Engineer: A glutamate on a helix stands out at this site, with phenylalanine, leucine and lysine side chains from our nanobody gathered around it. It belongs to the target, thiamine diphosphokinase from Williamwhitmania taraxaci.

The target sequence: MICMLLDKEFDAVILANGQYPTHETPVRVLRRAKYLLCCDGAAVKHLGKGRVPDAVVGDLDSLPIEVKSVFADKLHHDPDQNSNDLTKAIMFCRKNGFKSVAIIGATGLREDHTIGNVALMVSYAQQGMEVVMVTDTGVLLPMLSSGVVQSFEGQQVSLFSFDTQTKLTTQNLKYPLTNATLDMWWQGTLNESLGNQFSLEFAPGPLVVYSLFEDCR

The starting nanobody: QVQLVETGGGLVQAGGSLRLSCVASGGGVIILTVGWFRQAPGKERDFVAGIIIATGPSYYQDSVKGRFTISRDNAKNTVYLQMNSLKPEDTAVYYCKALWIAESDLDIVHYVWGRGTLVTVSS

Structure prediction before any mutation:
Amino acid sequence: MICMLLDKEFDAVILANGQYPTHETPVRVLRRAKYLLCCDGAAVKHLGKGRVPDAVVGDLDSLPIEVKSVFADKLHHDPDQNSNDLTKAIMFCRKNGFKSVAIIGATGLREDHTIGNVALMVSYAQQGMEVVMVTDTGVLLPMLSSGVVQSFEGQQVSLFSFDTQTKLTTQNLKYPLTNATLDMWWQGTLNESLGNQFSLEFAPGPLVVYSLFEDCR
Amino acid sequence: QVQLVETGGGLVQAGGSLRLSCVASGGGVIILTVGWFRQAPGKERDFVAGIIIATGPSYYQDSVKGRFTISRDNAKNTVYLQMNSLKPEDTAVYYCKALWIAESDLDIVHYVWGRGTLVTVSS
Repeated sequence: MICMLLDKEFDAVILANGQYPTHETPVRVLRRAKYLLCCDGAAVKHLGKGRVPDAVVGDLDSLPIEVKSVFADKLHHDPDQNSNDLTKAIMFCRKNGFKSVAIIGATGLREDHTIGNVALMVSYAQQGMEVVMVTDTGVLLPMLSSGVVQSFEGQQVSLFSFDTQTKLTTQNLKYPLTNATLDMWWQGTLNESLGNQFSLEFAPGPLVVYSLFEDCR
Repeated sequence: QVQLVETGGGLVQAGGSLRLSCVASGGGVIILTVGWFRQAPGKERDFVAGIIIATGPSYYQDSVKGRFTISRDNAKNTVYLQMNSLKPEDTAVYYCKALWIAESDLDIVHYVWGRGTLVTVSS
């Protein structure tokens, strides 16, 4: 069980139009959302599963008229053909002063969408958003600078570097790194936390940390 | 996989009332919304009222607010449209439409129309 999501209240939760969440952790984040923002296609799937969203963002072309009528004043049209729905939702959050966001439903269907959305999450963090991505198997956390990650003993953890210049030193991982680079994406996968936290010291970054839920090993 | 059958249409005098029923059938599905639409001769099919099945909120076009009420009986898989204070301009074929998902695939939204029921309001 990743307890860090239970200890944090995000300014907003974004439900994207990837695979609808089924694991108890992202479902709990969705249910407890202080502010729920749906990408337009996700809003329709959500109607049978939970509370009414506070906003629906997108180009809205795919929404049936009856769904548009349900959401009326909650619809936020963004016709930009050069940005995907997740980016439109993040821009909405920024305009409304939301600084911390959990992203749910952004993975699990097409692999190219998953890879693109993870890369975009890093970009959102570089633009000043505190962001995490919660999947049905674990949490993806972008890290722009050295820090500590909450964990549990035996938690499977994978580390991804976006370049080959980043030097990384770890503490409290089963397979430690000392001033090392990750030259290929596979090299940081399948590590394991030895306790309730582990630390990453690195420069320049960024890194993405993927921490699995206890029941997904 | 979902089928919808409308009943309750007919002829009524202006100022009268009718109740339409939309009965849904089909196993292994979750119905998300049911909406009523109407099509007058020579006109496009227009949204009238809708209801979110799981939670119950209902929504109406302005021209029917206060006169029409949509409701559900989930035990009977039925959605009703109670039409009061009927006017000749309410004359149309009334269709129900459902949005639904399969329990086996929560990520694909489907829809289905009923065949319609005629409502005629005489002056």

Analyst: That is the target's Glu66, with each chain numbered sequentially rather than by an antibody scheme. All structures and binding effects here come from computation, not measurement. Glu66 forms a salt bridge with the binder's Lys97 and touches its Phe37, Phe47 and Leu99.

Engineer: The binder's Leu32, in CDR1, rests against the target's Val44. Is Leu32Met an upgrade?

Analyst: No, a predicted downgrade. The mutant has no reliable pose to inspect. Methionine is also hydrophobic, so leucine's shorter, branched shape may be what matters. The starting design remains the incumbent.

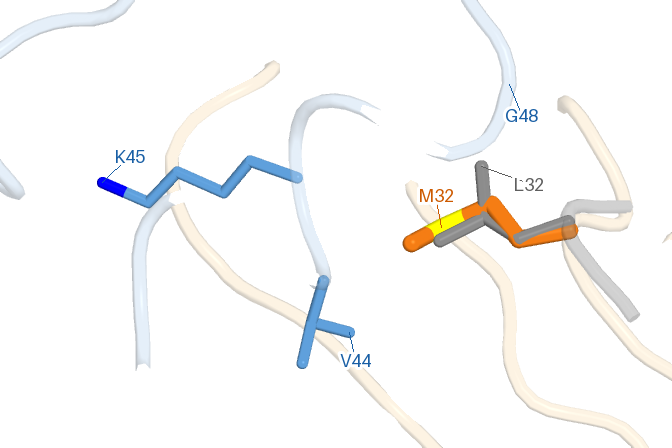
Leu32Met is shown near target Val44, Lys45 and Gly48, with the old side chain gray, the new one orange and target residues blue. Only one of the repeated predictions is pictured each time, with dashes for its possible hydrogen bonds; the discussion ignores those that don't recur across predictions.

Engineer: Ile52 in CDR2 contacts the target's Leu47 and Val70, while Val109 in CDR3 meets its Val44. Would Ile52Tyr+Val109Tyr hurt how this binder sticks?

Analyst: Yes, it's predicted to hurt, so neither is kept. The binding geometry is uncertain. Tyrosine rings may be too bulky for these aliphatic contacts, though either mutation could be responsible.

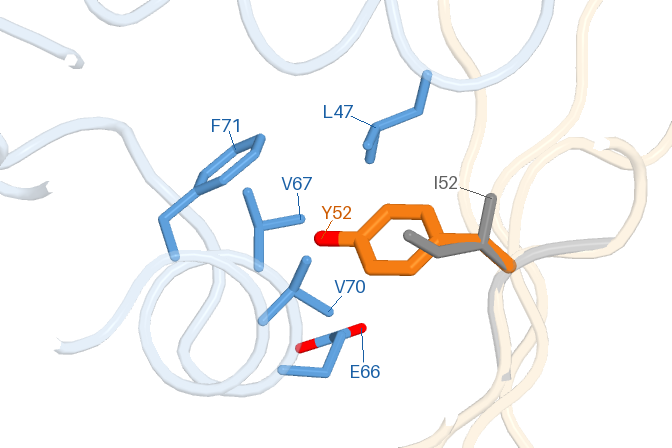
Ile52Tyr is overlaid on the earlier pose, near target Leu47, Val67 and Val70.

Engineer: The binder's Thr33, in CDR1, grazes target Leu47 and Glu66, and its Tyr59, in CDR2, lies against target Val70. What happens to affinity with Thr33Asn+Tyr59Phe?

Analyst: Predicted affinity falls, and the incumbent stays. Without a dependable pose, I can't separate the loss of the tyrosine hydroxyl from the exchange of threonine for an amide.

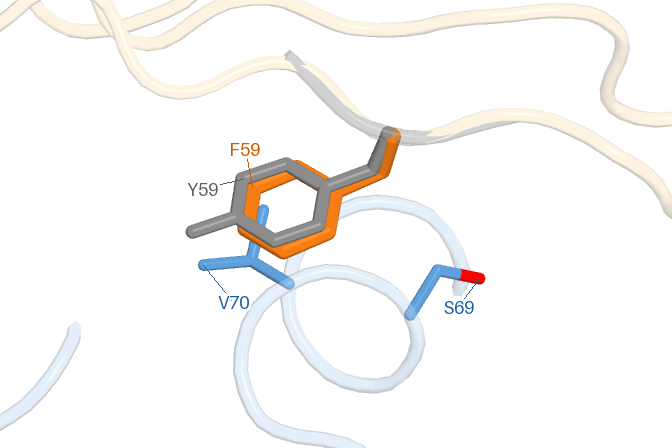
Tyr59Phe is overlaid on the earlier pose beside target Ser69 and Val70.

Engineer: The binder's Leu32 and Val109 both touch target Val44. Is Leu32Phe+Val109Ala an upgrade?

Analyst: No, it's computed as a downgrade and is dropped. Its contacts are unresolved, but enlarging one side chain while shrinking the other may spoil the fit around that valine.

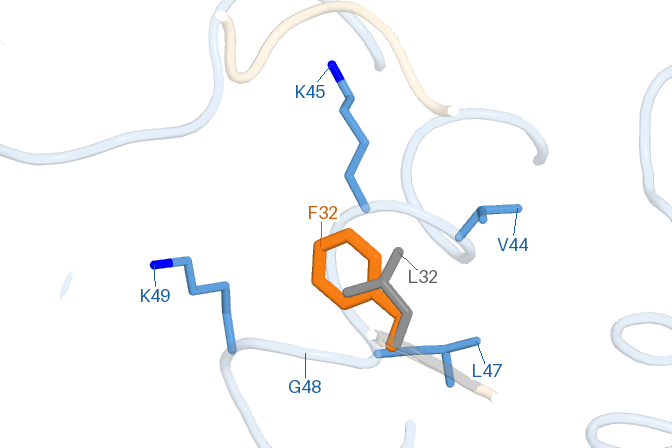
Leu32Phe is laid onto the earlier pose near target Val44, Leu47 and Lys49.

Engineer: Would Tyr59Thr hurt, given that it removes the binder's ring from against target Val70?

Analyst: No, it should help, actually. Thr59 keeps the Val70 contact in the model and also meets the target's Ser69. A short, branched side chain with a hydroxyl probably sits more comfortably against this helix. This mutant becomes the incumbent.

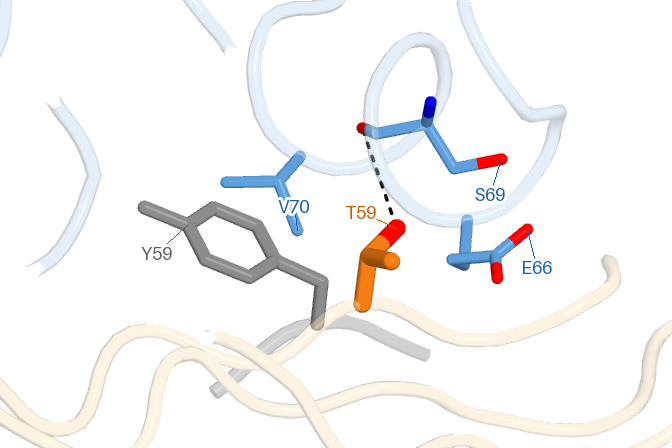
Tyr59Thr appears with target Glu66, Ser69 and Val70.

Engineer: The binder's Leu32 now only brushes target Val44, Leu47 and Gly48, and Leu99 in CDR3 rests on target Pro64. What happens to affinity with Leu32His+Leu99Met?

Analyst: Computed affinity falls sharply, so both leucines stay. No trustworthy pose emerges. A polar ring may suit position 32 poorly, or flexible methionine may cover the proline less well.

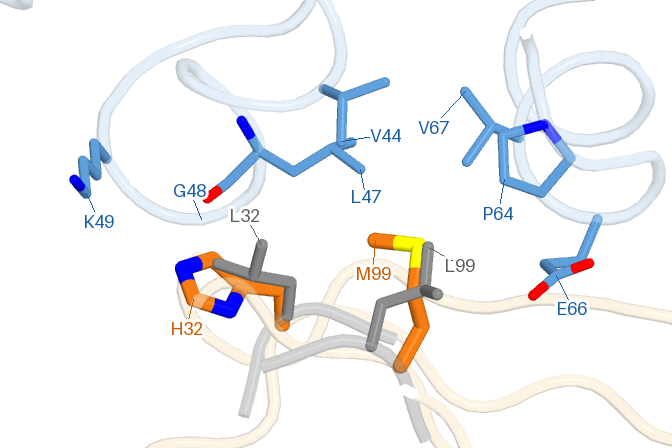
Leu32His+Leu99Met is shown with target Val44, Leu47, Pro64 and Glu66.

Engineer: Asp107 in CDR3 touches the target's Gln19, hydrogen-bonds to its Tyr20 backbone and forms a salt bridge with its Lys45. Is Leu32Tyr+Asp107Glu, which also replaces that lightly touching leucine, an upgrade?

Analyst: No, a large predicted downgrade, and it is discarded. The mutant can't be placed reliably. Glutamate keeps the charge, but its extra length could misalign those polar bonds. The tyrosine could equally account for the loss.

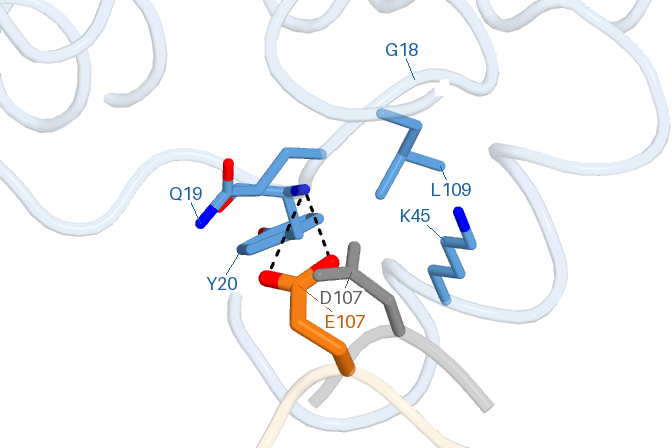
Asp107Glu is drawn among target Gln19, Tyr20, Lys45 and Leu109.

Engineer: In CDR2, Ala54 sits against target Gly48, and Thr59 against target Ser69 and Val70. Would Ala54Val+Thr59Tyr hurt binding?

Analyst: Yes, it's expected to hurt, and the incumbent stands. The pose is uncertain. Undoing the helpful threonine mutation may be explanation enough, so this says little about valine at 54.

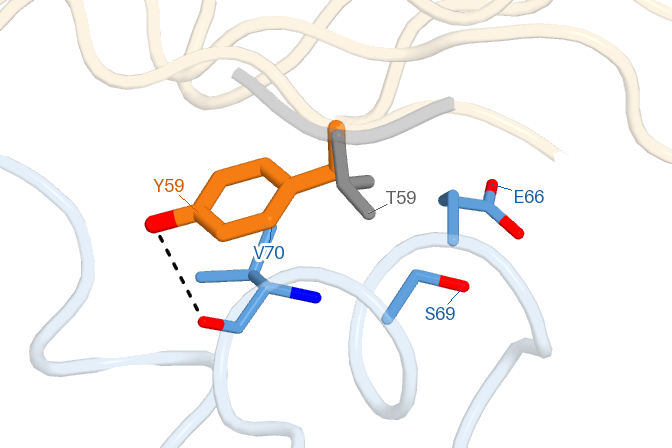
Thr59Tyr appears beside target Glu66, Ser69 and Val70.

Engineer: Pro57 in CDR2 has no lasting target contact, and Leu106 in CDR3 leans on the target's Lys49. What happens to affinity when Pro57Thr+Leu106Gln is introduced?

Analyst: Predicted affinity rises, and both mutations carry forward. Gln106 hydrogen-bonds to that lysine, while Thr57 still has no stable contact. An amide oxygen is a natural partner for a lysine's charged tip, which plausibly explains the gain, but replacing proline could also help the loop.

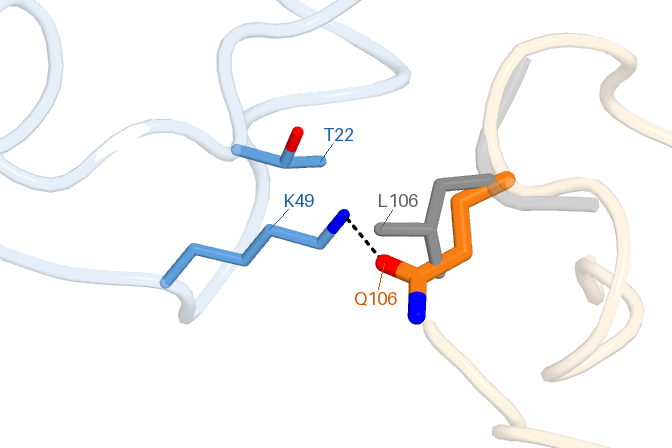
Leu106Gln is shown with target Thr22 and Lys49.

Engineer: Trp100 in CDR3 makes no consistent contact with the target. Is Trp100Tyr an upgrade?

Analyst: No, a modelled downgrade, so tryptophan stays. Tyrosine doesn't engage the target either, and the binder's Ala54 loses its contact with target Gly48. The larger ring may support the loop arrangement in this particular design.

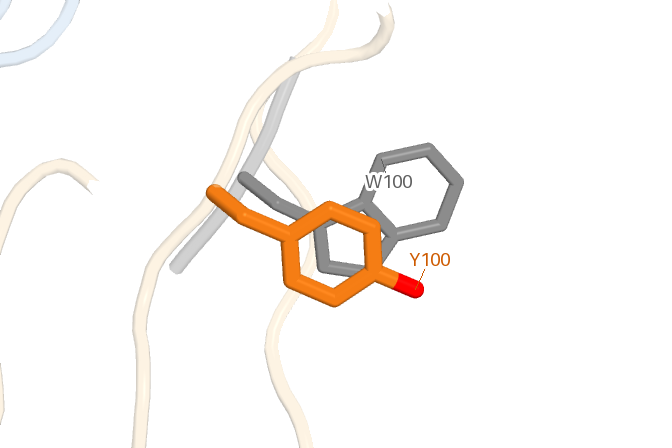
Trp100Tyr is shown with no target residue close enough to draw.

Engineer: Tyr111, also in CDR3, likewise lacks a steady partner on the target. Would Tyr111Asp hurt?

Analyst: No, it's predicted to help, and Asp111 joins the incumbent. It makes no stable target contact either, so the contacts don't explain the gain.

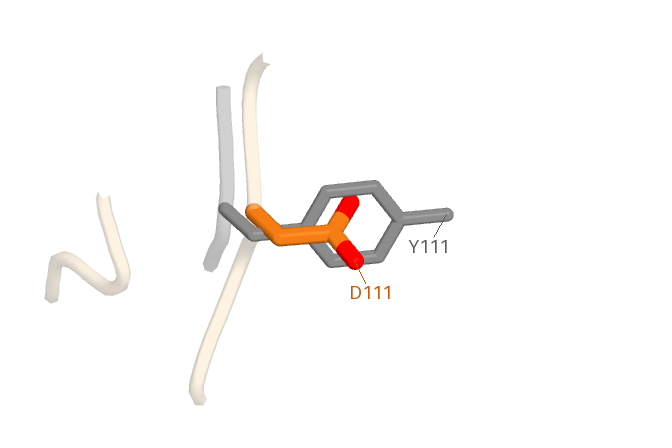
Tyr111Asp appears with no target residue within drawing range.

Engineer: Ser58 in CDR2 has no regular target contact, and Ile101 in CDR3 just skims target Lys49. What happens to affinity with Ser58Thr+Ile101Thr?

Analyst: Computed affinity rises, making this the incumbent. Neither threonine holds onto the target. Altered loop preferences or less exposed hydrophobic surface could contribute, but the contacts offer no answer, and neither mutation can claim the credit alone.

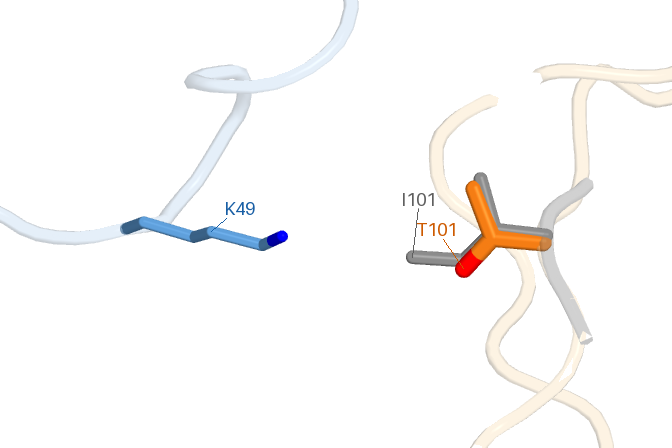
Ile101Thr is drawn near target Lys49.

Engineer: In CDR3, neither Trp100 nor Ile108 steadily touches the target. Is Trp100Tyr+Ile108Lys an upgrade?

Analyst: No, more of a sidegrade in the prediction, and it isn't adopted. Neither new residue gains a lasting contact. Since Trp100Tyr alone is unfavorable in an earlier design, either the lysine or the mutations adopted in between may offset its cost.

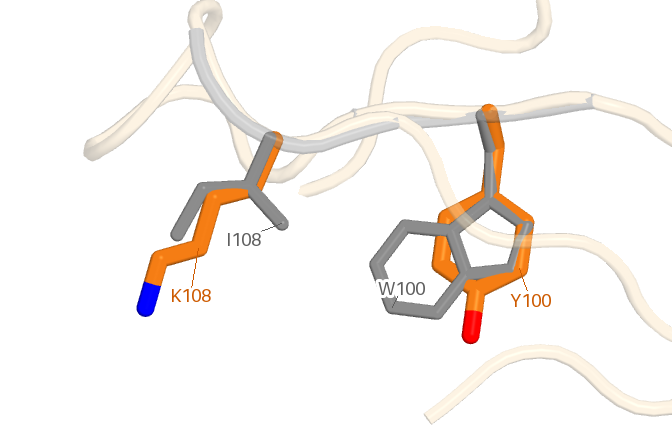
Trp100Tyr+Ile108Lys is shown with no target residue near enough to include.

Engineer: The binder's Leu32 lightly touches target Val44 and Leu47, while its Ile52 spans target Leu47 and Val70. Would Leu32Gln+Ile52Leu hurt how it sticks?

Analyst: Yes, it's predicted to hurt badly, so neither is kept. Gln32 contacts the target's Leu47 and hydrogen-bonds to its backbone, but Leu52 retains only Val70, and the binder's Asp107 loses a contact with target Leu109. The new hydrogen bond apparently can't make up for the disturbed packing.

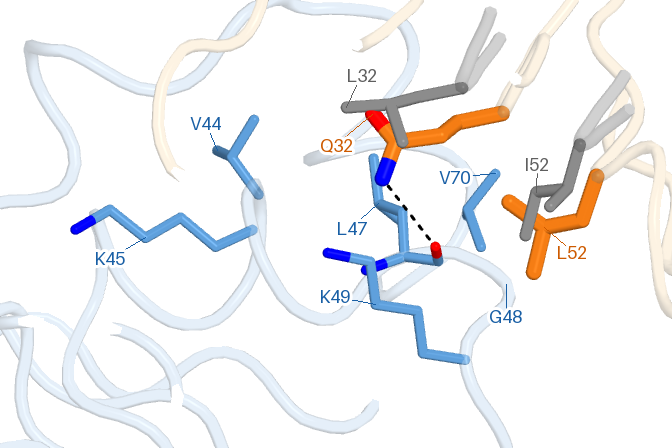
Leu32Gln+Ile52Leu appears with target Val44, Leu47 and Val70.

Engineer: Starting from those same hydrophobic contacts, what happens to affinity with Leu32Gln+Ile52Asp?

Analyst: Predicted affinity falls steeply, and the incumbent is unchanged. There is no credible pose. A carboxylate between the target's Leu47 and Val70 would probably lose water without gaining a partner, though the glutamine may share the blame.

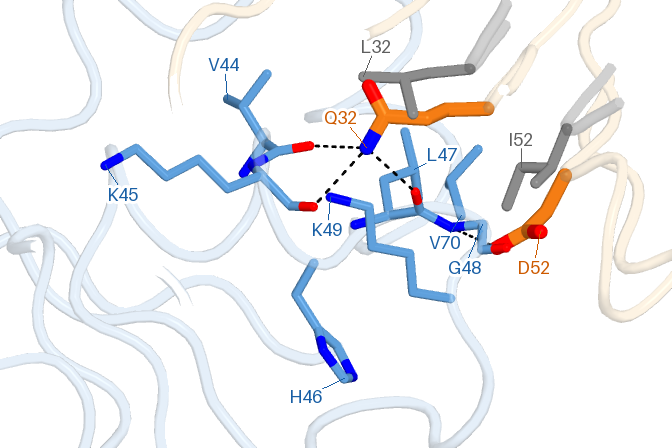
Leu32Gln+Ile52Asp is drawn near target Val44, Leu47, Gly48 and Val70.

Engineer: The binder's Leu32 grazes target Val44 and Leu47, and its Thr33 grazes target Leu47 and Glu66. Is Leu32Tyr+Thr33Ser an upgrade?

Analyst: No, a large computed downgrade, and it is set aside. Tyr32 lies against target Leu47 and Lys49, and Ser33 only brushes Glu66. Elsewhere, the binder's Thr59 loses a hydrogen bond to the backbone of target Ser69, and its Asp107 loses the salt bridge with target Lys45. The ring may shift the whole binder, gaining local contact at the expense of distant bonds.

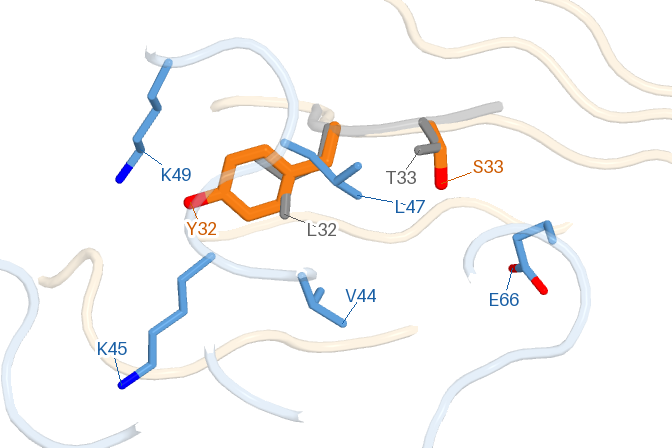
Leu32Tyr+Thr33Ser is shown with target Lys45, Leu47, Lys49 and Glu66.

Engineer: Would Ile52Arg alone hurt, where the binder's isoleucine meets target Leu47 and Val70?

Analyst: Yes, it's predicted to hurt greatly, so isoleucine stays. No reliable pose is available, but a long, charged side chain seems a poor match for a patch that favors a compact hydrophobic one.

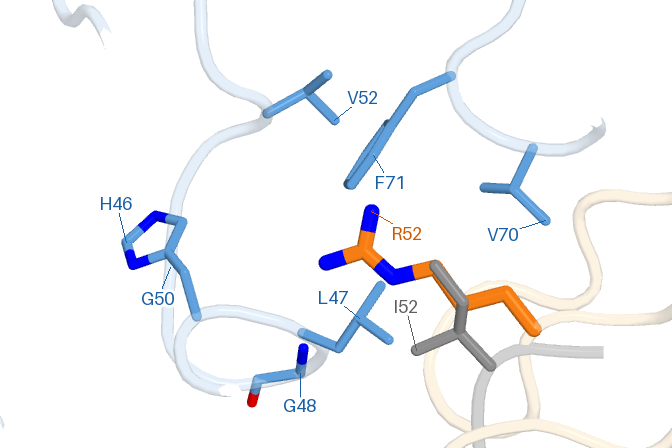
Ile52Arg appears among target Leu47, Val52, Val70 and Phe71.

Engineer: Which design comes out best overall?

Analyst: The one carrying Pro57Thr+Ser58Thr+Tyr59Thr+Ile101Thr+Leu106Gln+Tyr111Asp. It is predicted to bind far better than the starting nanobody, and its interface is modelled with confidence.

Its sequence: QVQLVETGGGLVQAGGSLRLSCVASGGGVIILTVGWFRQAPGKERDFVAGIIIATGTTTYQDSVKGRFTISRDNAKNTVYLQMNSLKPEDTAVYYCKALWTAESDQDIVHDVWGRGTLVTVSS

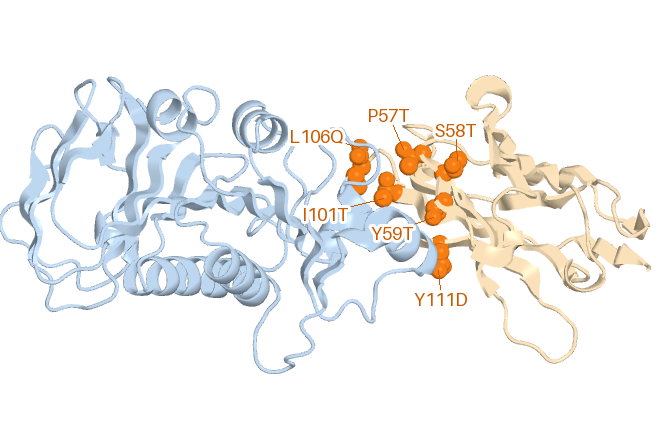
The whole final complex shows the target in pale blue and the binder in pale orange, with side chains that differ from the start as orange spheres.

Engineer: So what does this target want from a binder?

Analyst: The predictions favor compact hydrophobic contacts alongside well-placed polar groups. Keep the binder's Ile52 against target Leu47 and Val70, and keep its Leu32 despite the light contact. A small hydroxyl-bearing residue suits position 59, where threonine ends up hydrogen-bonding to both the side chain and backbone of target Ser69. In CDR3, the favored design offers the Gln106 amide to target Lys49, and the Asp107 carboxylate to target Lys45 and the Tyr20 backbone.

The binder's Lys97 pairs with target Glu66, and its framework Phe37 and Phe47 cover target Ile65, though no mutant tests those positions. Its aliphatic Ala54, Leu99 and Val109 meet the target's Gly48, Pro64 and Val44 respectively. Away from direct contact, aspartate is favored at 111.

The predictions argue against charge or bulk at binder position 52, against aromatic rings at 32 and 59, and against gaining a local contact at the cost of established ones elsewhere.